Designing a nanobody against nucleoside 2-deoxyribosyltransferase

The binder covers a largely helical patch of a bacterial nucleoside 2-deoxyribosyltransferase, together with a neighbouring strand near the enzyme's C-terminus. It is a 115-residue nanobody, numbered sequentially along its chain rather than by an antibody scheme. Every structure and binding outcome here comes from computation, not experiment.

Target sequence: MKRVIYIAGPMTGIEHFNRPAFHAKAQELEKQGWIVINPATLPLGLRQEQYMDICLAMVRSADYVVMLDGWEQSTGANAEYALAISLGHTIYDESMRLLLPYQVQVIAA

Starting binder: QLQLVESGGGLVQAGGSMRLSCAASRNFGLAGMGWHRQAPGKQRELVAKIILEVILFADSVKGRFTISRDNTKNTVYLQMNSLKVEDTAVYYCAAESWITDETYWGQGTQVTVSS

This is the structural model for those sequences.
Amino acid sequence: MKRVIYIAGPMTGIEHFNRPAFHAKAQELEKQGWIVINPATLPLGLRQEQYMDICLAMVRSADYVVMLDGWEQSTGANAEYALAISLGHTIYDESMRLLLPYQVQVIAA
Amino acid sequence: QLQLVESGGGLVQAGGSMRLSCAASRNFGLAGMGWHRQAPGKQRELVAKIILEVILFADSVKGRFTISRDNTKNTVYLQMNSLKVEDTAVYYCAAESWITDETYWGQGTQVTVSS
Repeated sequence: MKRVIYIAGPMTGIEHFNRPAFHAKAQELEKQGWIVINPATLPLGLRQEQYMDICLAMVRSADYVVMLDGWEQSTGANAEYALAISLGHTIYDESMRLLLPYQVQVIAA
Repeated sequence: QLQLVESGGGLVQAGGSMRLSCAASRNFGLAGMGWHRQAPGKQRELVAKIILEVILFADSVKGRFTISRDNTKNTVYLQMNSLKVEDTAVYYCAAESWITDETYWGQGTQVTVSS
């Protein structure tokens, strides 16, 4: 069975938009047999709204999410975390341990 | 520039209730809104926030605090019940904008719970 994982984490305000960290994590996961959805493959220069639209669709397309260190300070990563929670995805921290930092309540649509 | 106007706060006896509100000066798209608090000598910590369809709470307040949102007024409310002395802190409204990738903070309001 294929296991599809999305990499979430901070990008804004970090050198090279933190793309080396995303690519390094993607290579690690690929070696472990994951199918990786890596947002750092997106072109530079999009508006933040465009990045979020694409990245939220990537989250919807994954089954798992890994949150890179520092994600708590990233508004985009927090939105991706919230979407992943509402979809019932399994969420890992960067060390691949289950990530449950909060008490959670999902608001019914 | 996004501005947050907080209201509520003050002195309350343990076991009592208090309601805080925070109005944003404009709608700013998909973002999180909520409350953090900072007690003297401690780091600011999340109390509760709403992001998309999800509410996140700190362990220490689940079951006692309720958070809600009125999107027509760009306002978030924190209802605090069964207050404890350890809930004493300055409470800050926070709005997280993914458009600017910034967190905007209110001025803070003091909540003091006496035994």

In the starting model, the binder's CDR2 loop runs alongside the target strand, with E53, I55 and F57 making backbone hydrogen bonds to target I107, Q105 and Q103. CDR2 side chains rest on the helix carrying target N78, Y81 and A82, while CDR3 reaches target T12, T75, Q48 and M52. From the framework, binder L46 meets target Y102, and binder D59 and K62 meet target Q103. Each trial modifies the best design so far, called the baseline.

Trial 1 makes the changes E53D, L56M and E96M. Binder E53 holds target I107 through its backbone, L56 lies against target Y81, Y102 and V104, and E96 touches target T75. For this combination, the model expects binding to rise. D53 adds a hydrogen bond to target S86, M56 trades target V104 for A82, and M96 extends to target N78. The shorter acid may suit the serine hydroxyl, and flexible methionines may follow the helix surface better, but no change can be credited alone. All three carry forward.

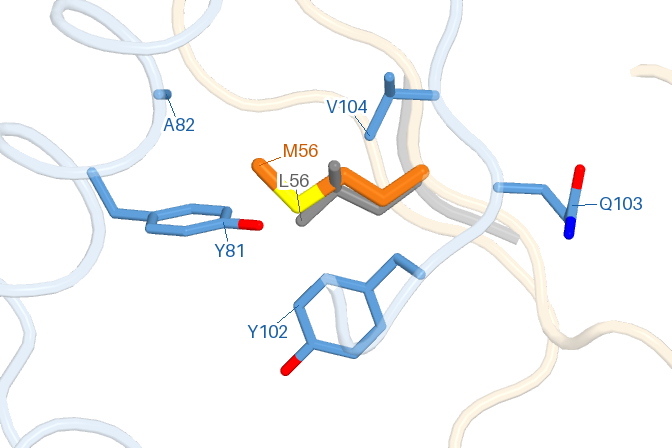
L56M beside target Y81, A82, Y102 and V104, with the old side chain gray, the new one orange and target residues blue. Each close-up shows one of several predicted models, with close polar atoms joined by dashes; the discussion ignores those that don't recur across predictions.

Trial 2 combines I51L, L52Y and D101I. Binder I51 rests on target N78 and A82, L52 touches target L83, and D101 hydrogen-bonds to target T12 and T75. The prediction classes this mutant as strongly affinity-reducing. It cannot be placed reliably on the target. Isoleucine lacks the aspartate's hydrogen-bonding side chain, a plausible cost, though either CDR2 change could also be responsible.

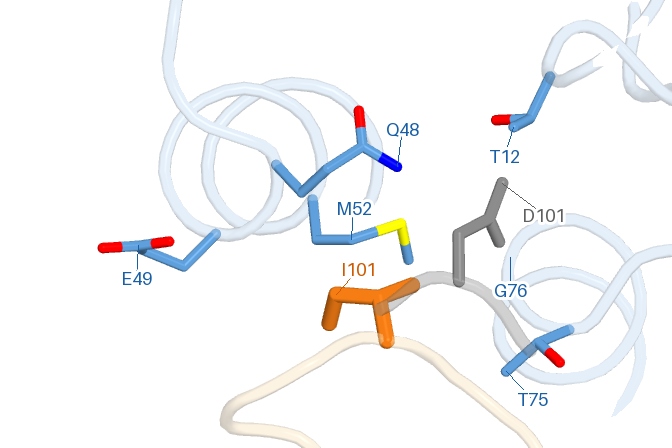
D101I with target T12, Q48 and T75.

Trial 3 tests I55L, at a residue that pairs with the backbone of target Q105 and leans on target I107. Next to the baseline, this variant is predicted to bind better. Leucine keeps those contacts and also packs against Q105, perhaps because branching farther from the backbone fits this strand surface. Elsewhere, binder K49 gains a hydrogen bond to target Y102, and binder W98 and I99 reach target E49. I55L joins the baseline.

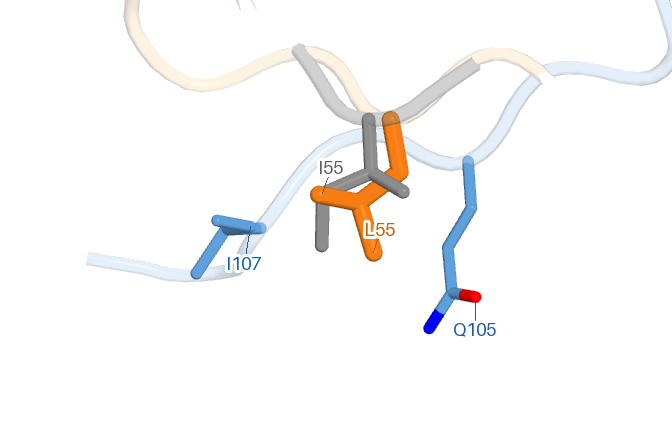
I55L with target Q105 and I107.

Trial 4 introduces K49F, I51M and M56E. Binder K49 hydrogen-bonds to target N78 and Y102, I51 touches target N78 and A82, and M56 lies among target Y81, A82 and Y102. Predicted binding is greatly diminished, and no dependable complex emerges. Removing the lysine's amine and putting a charge against aromatic rings could both be costly, but their effects cannot be separated from that of I51M.

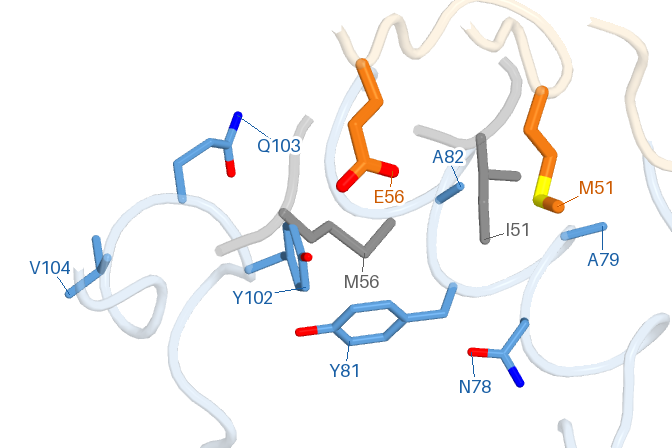
I51M and M56E with target N78, Y81, A82 and Y102.

Trial 5 makes D53S, where the aspartate bonds to target S86 and pairs with the backbone of target I107. In the model, this mutant looks like a step backward. The backbone pairing survives, but the S86 bond goes, suggesting that serine is too short to stand in for the carboxylate.

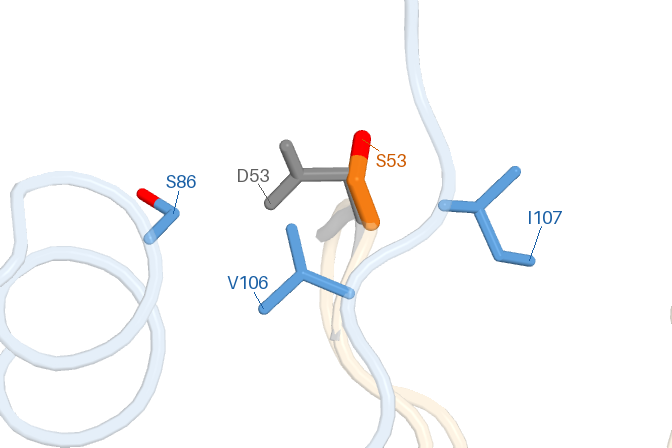
D53S with target S86, V106 and I107.

Trial 6 pairs I51V with E102R. Binder I51 sits on target N78 and A82, while E102 only grazes target T75. For this pair, the model expects binding to hold about level. Valine keeps the same partners and arginine stays peripheral, so the isoleucine's extra carbon seems dispensable. The baseline stays as it is.

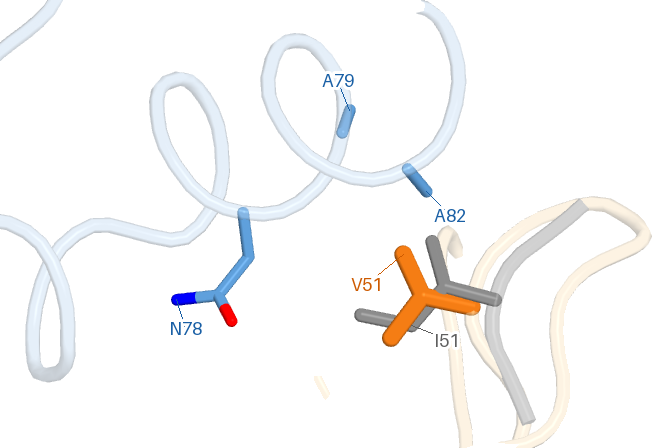
I51V with target N78, A79 and A82.

Trial 7 repeats I51V and E102R and adds A31I in CDR1, where the alanine hardly reaches target T75. The computed classification is affinity-enhancing. I31 now covers target T75, N78 and A79, while V51 keeps target A82. Since the other two changes are neutral together, the gain points to A31I, whose larger nonpolar side chain probably fills space against the helix. All three enter the baseline.

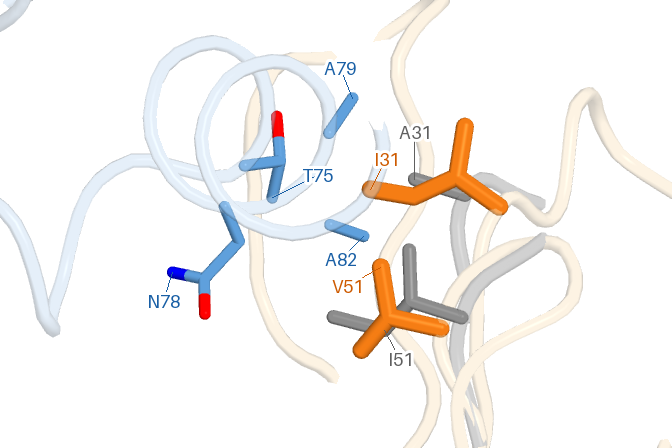
I51V and A31I with target T75, N78, A79 and A82.

Trial 8 makes V51L, L52P and W98Y. Binder V51 touches target A82, L52 covers target A79 and A82, and W98 spreads over target Q48, E49 and M52. Compared with the baseline, the variant is predicted to bind far worse. L51 still meets A82, but P52 and Y98 only skim the surface. Proline may distort CDR2 and tyrosine may fit its patch poorly, though none of the changes is isolated here.

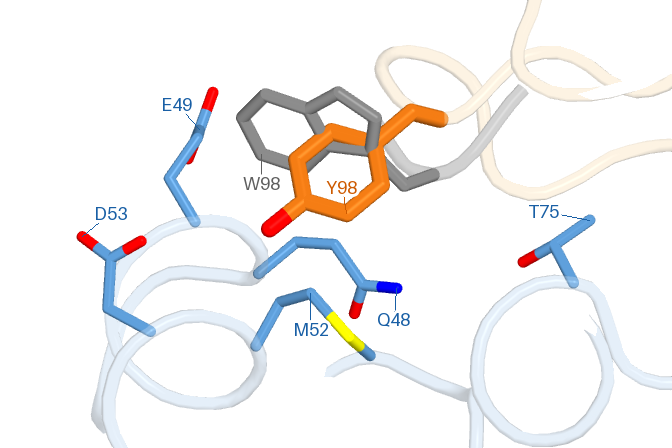
W98Y with target Q48, E49 and M52.

Trial 9 takes V51L alone, replacing the valine that sits on target A82. Modelled binding is sharply diminished. Leucine touches both target N78 and A82, so its own contacts do not explain the drop. Binder K49 loses its packing on target Y102, however, and binder S97 loses a backbone hydrogen bond to target T75. Position 51 may need a side chain that branches next to the backbone, as valine and isoleucine do. Leucine there could also have contributed in trials 2 and 8.

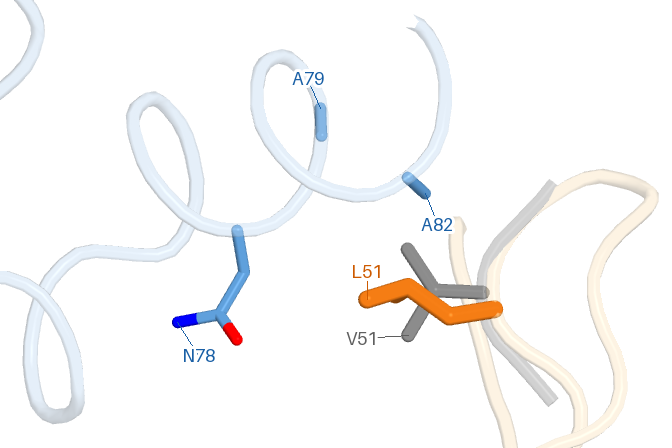
V51L with target N78, A79 and A82.

Trial 10 combines L52Q, L55Y and F57T. Binder L52 covers target A79 and A82, L55 packs against target Q105 and I107, and F57 pairs with the backbone of target Q103. On the prediction, this looks like a setback. The strand pairing persists, but Q52 loses target A79 and Y55 no longer packs against target Q105. Poorer side-chain fit is a likely cause, and CDR3 also gives up hydrogen bonds to target T75.

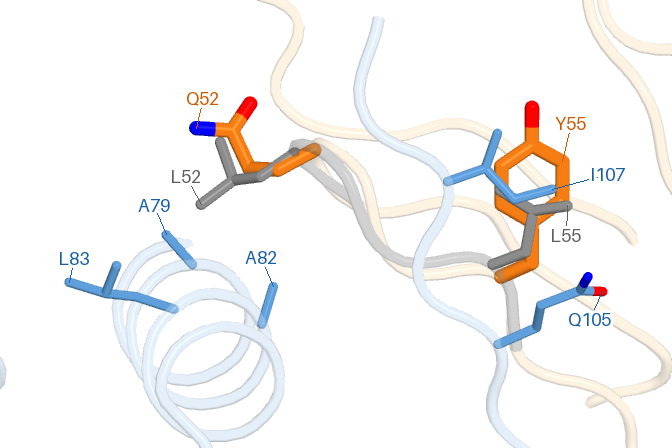
L55Y and L52Q with target A79, A82, Q105 and I107.

Trial 11 introduces K49Q, L55V and F57R. Binder K49 bonds to target N78 and rests on target Y102, while L55 and F57 pair with target Q105 and Q103. For these changes, the model expects binding to fall steeply. Q49 scarcely reaches N78, and V55 loses side-chain contact with Q105, although V55 and R57 keep their backbone bonds. Strand pairing alone appears insufficient, and the lysine's reach may be part of what is missing.

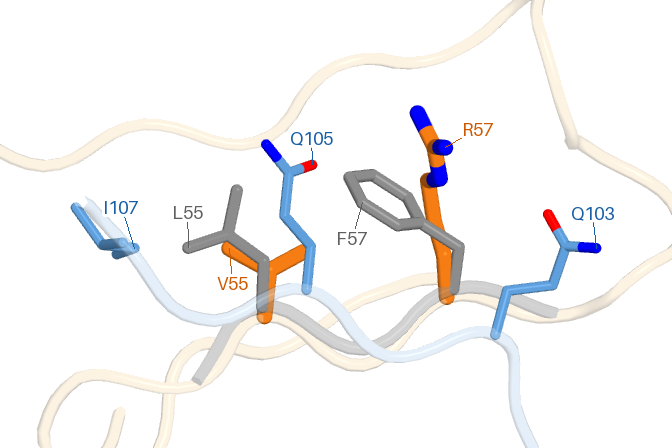
L55V and F57R with target Q103, Q105 and I107.

Trial 12 makes V54W, L55Y and D101Q. Binder V54 nestles among target A82, I85 and V104, L55 lies on target Q105 and I107, and D101 bonds to target T12 and T75. The mutant is predicted to be severely affinity-reducing, with no trustworthy bound arrangement. Tryptophan may be too bulky where helix and strand meet, and glutamine may misplace the polar contacts, but the cause remains unresolved.

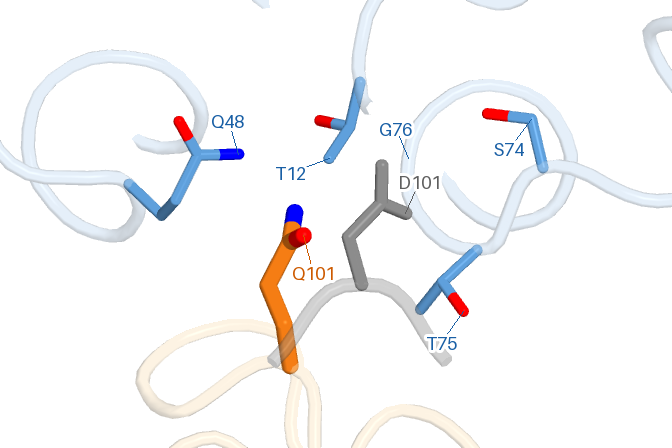
D101Q with target T12, S74 and T75.

Trial 13 tries I50T, L55F and R102T. Binder I50 and R102 only brush target I107 and T75, respectively, while L55 covers target Q105 and I107. Against the baseline, this variant is expected to bind much worse. T50 makes no lasting contact, T102 stays marginal, and F55 loses packing on Q105, as tyrosine and valine do. These small differences hardly explain so large a drop. One possibility is that I50 helps support the shape of CDR2.

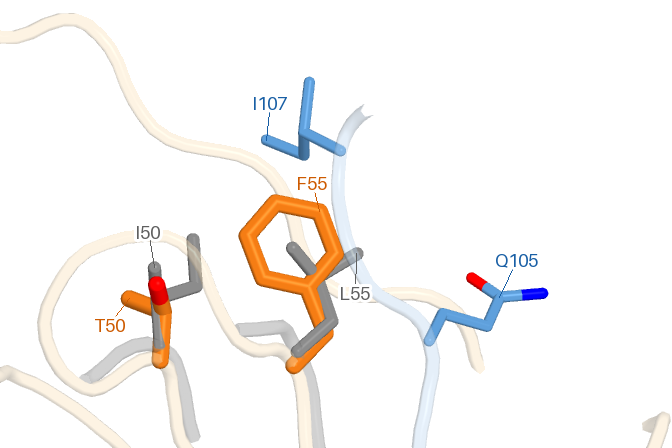
L55F and I50T with target Q105 and I107.

Trial 14 tests V51Q, at the valine facing target A82. Computed binding is heavily diminished, and the model finds no convincing placement. Glutamine is longer, polar and unbranched near the backbone, so the result fits the idea that this site prefers a compact, beta-branched hydrophobic residue.

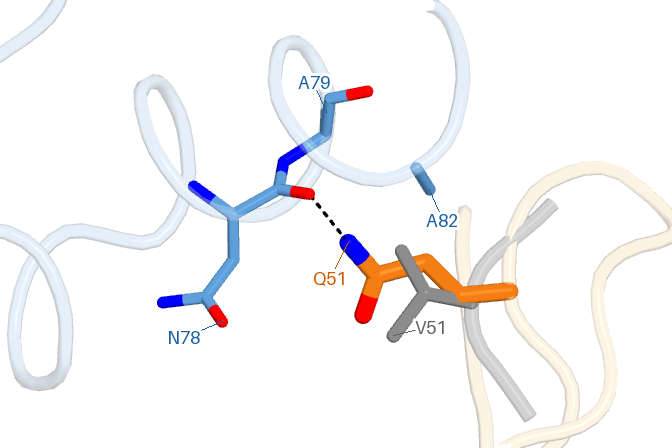
V51Q with target N78, A79 and A82.

Trial 15 combines L52I, M56W and T103I. Binder L52 touches target A79 and A82, M56 sits among target Y81, A82 and Y102, and T103 is at the fringe of target T75. Frankly, the modelled mutant looks like a long step backward. Its position on the target is too uncertain to read contacts from. A rigid tryptophan may crowd a site that accepts leucine and methionine, though the other changes may share the blame.

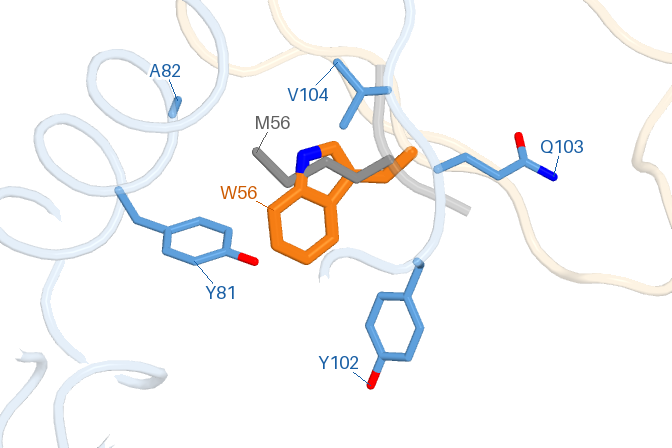
M56W with target Y81, A82, Y102 and V104.

Trial 16 makes D53G, at the residue that bonds to target S86 and the backbone of target I107. For D53G, the model expects binding to fall. As with serine, the backbone bond remains and the S86 bond disappears. The agreement between these single changes supports a role for the aspartate side chain, and glycine may also loosen the loop.

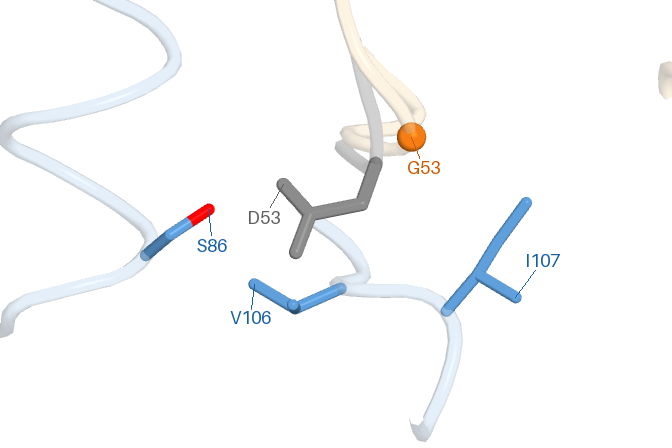
D53G with target S86, V106 and I107.

Trial 17 introduces F57Y, M96E and W98F. Binder F57 pairs with target Q103, M96 lies on target T75 and N78, and W98 covers target Q48, E49 and M52. The predicted classification is affinity-reducing. Y57 keeps the pairing, but E96 retains only T75, F98 retains only E49, and binder D53 loses its bond to target S86. Restoring the starting glutamate may undo useful packing on the helix, although it is not tested alone.

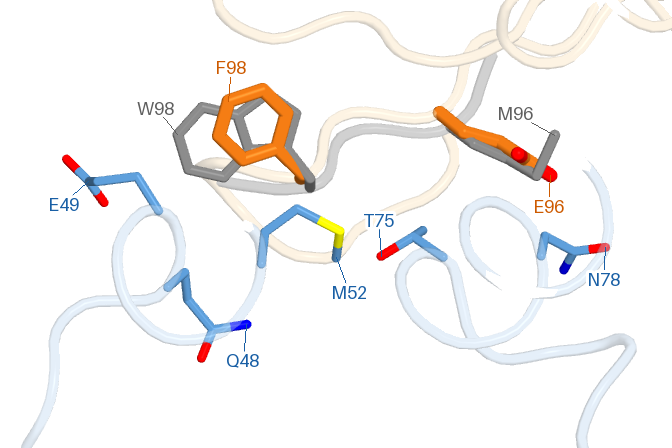
W98F and M96E with target E49, M52, T75 and N78.

Trial 18 pairs W98F with I99L. Binder W98 contacts target Q48, E49 and M52, and I99 lightly brushes target Q48. Next to the baseline, this variant is predicted to bind better. F98 sits on target E49 and M52 while L99 remains at the edge, so the contacts offer no clear reason for the gain. Phenylalanine is evidently acceptable in this setting, which hints that M96E or F57Y drives the loss in trial 17. Both changes are kept.

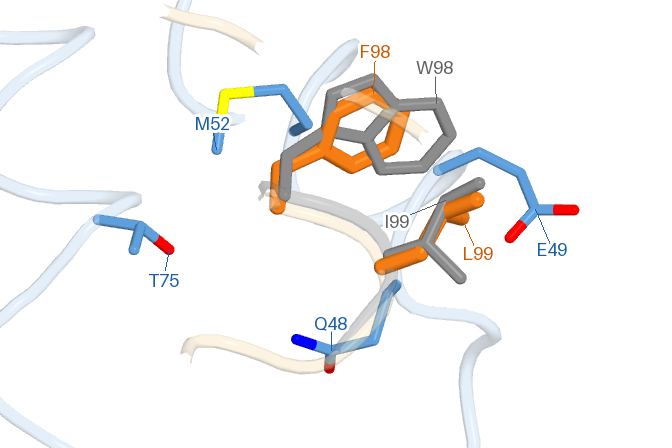
W98F and I99L with target Q48, E49 and M52.

The design from trial 18 is the best overall. It carries A31I, I51V, E53D, I55L, L56M, E96M, W98F, I99L and E102R, has a confidently modelled interface, and is predicted to bind far better than the start.

Final binder: QLQLVESGGGLVQAGGSMRLSCAASRNFGLIGMGWHRQAPGKQRELVAKIVLDVLMFADSVKGRFTISRDNTKNTVYLQMNSLKVEDTAVYYCAAMSFLTDRTYWGQGTQVTVSS

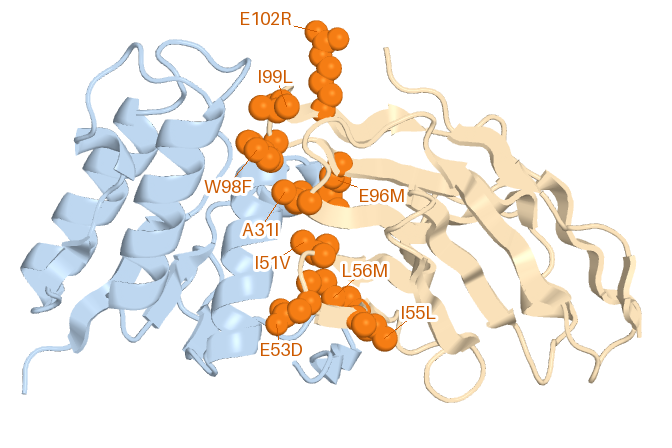
The final complex, with the target pale blue, the binder pale orange and side chains that differ from the start as orange spheres.

The predictions favor a binder whose CDR2 backbone, at positions 53, 55 and 57, pairs with target I107, Q105 and Q103 while moderately sized nonpolar side chains cover the adjacent helix. The best-supported choices are aspartate at 53 to reach target S86, leucine at 55 to lie across target Q105 and I107, valine or isoleucine at 51 over target A82, and isoleucine at 31 against target T75, N78 and A79.

Evidence from combined changes, which is less certain, favors keeping binder L52, V54 and M56 on the helix, K49 bonded to target N78, and D101 bonded to target T12 and T75. It also favors methionine at 96 beside target T75 and N78, and phenylalanine at 98 on target E49 and M52, accompanied by leucine at 99.

The clearest things to avoid in the binder are leucine or glutamine at 51 and serine or glycine at 53. Aromatic residues at 49, 52, 54, 55 or 56, proline at 52, an acid at 56 and replacements for D101 appear only in combinations predicted to bind worse, so they are suspect, though untested individually.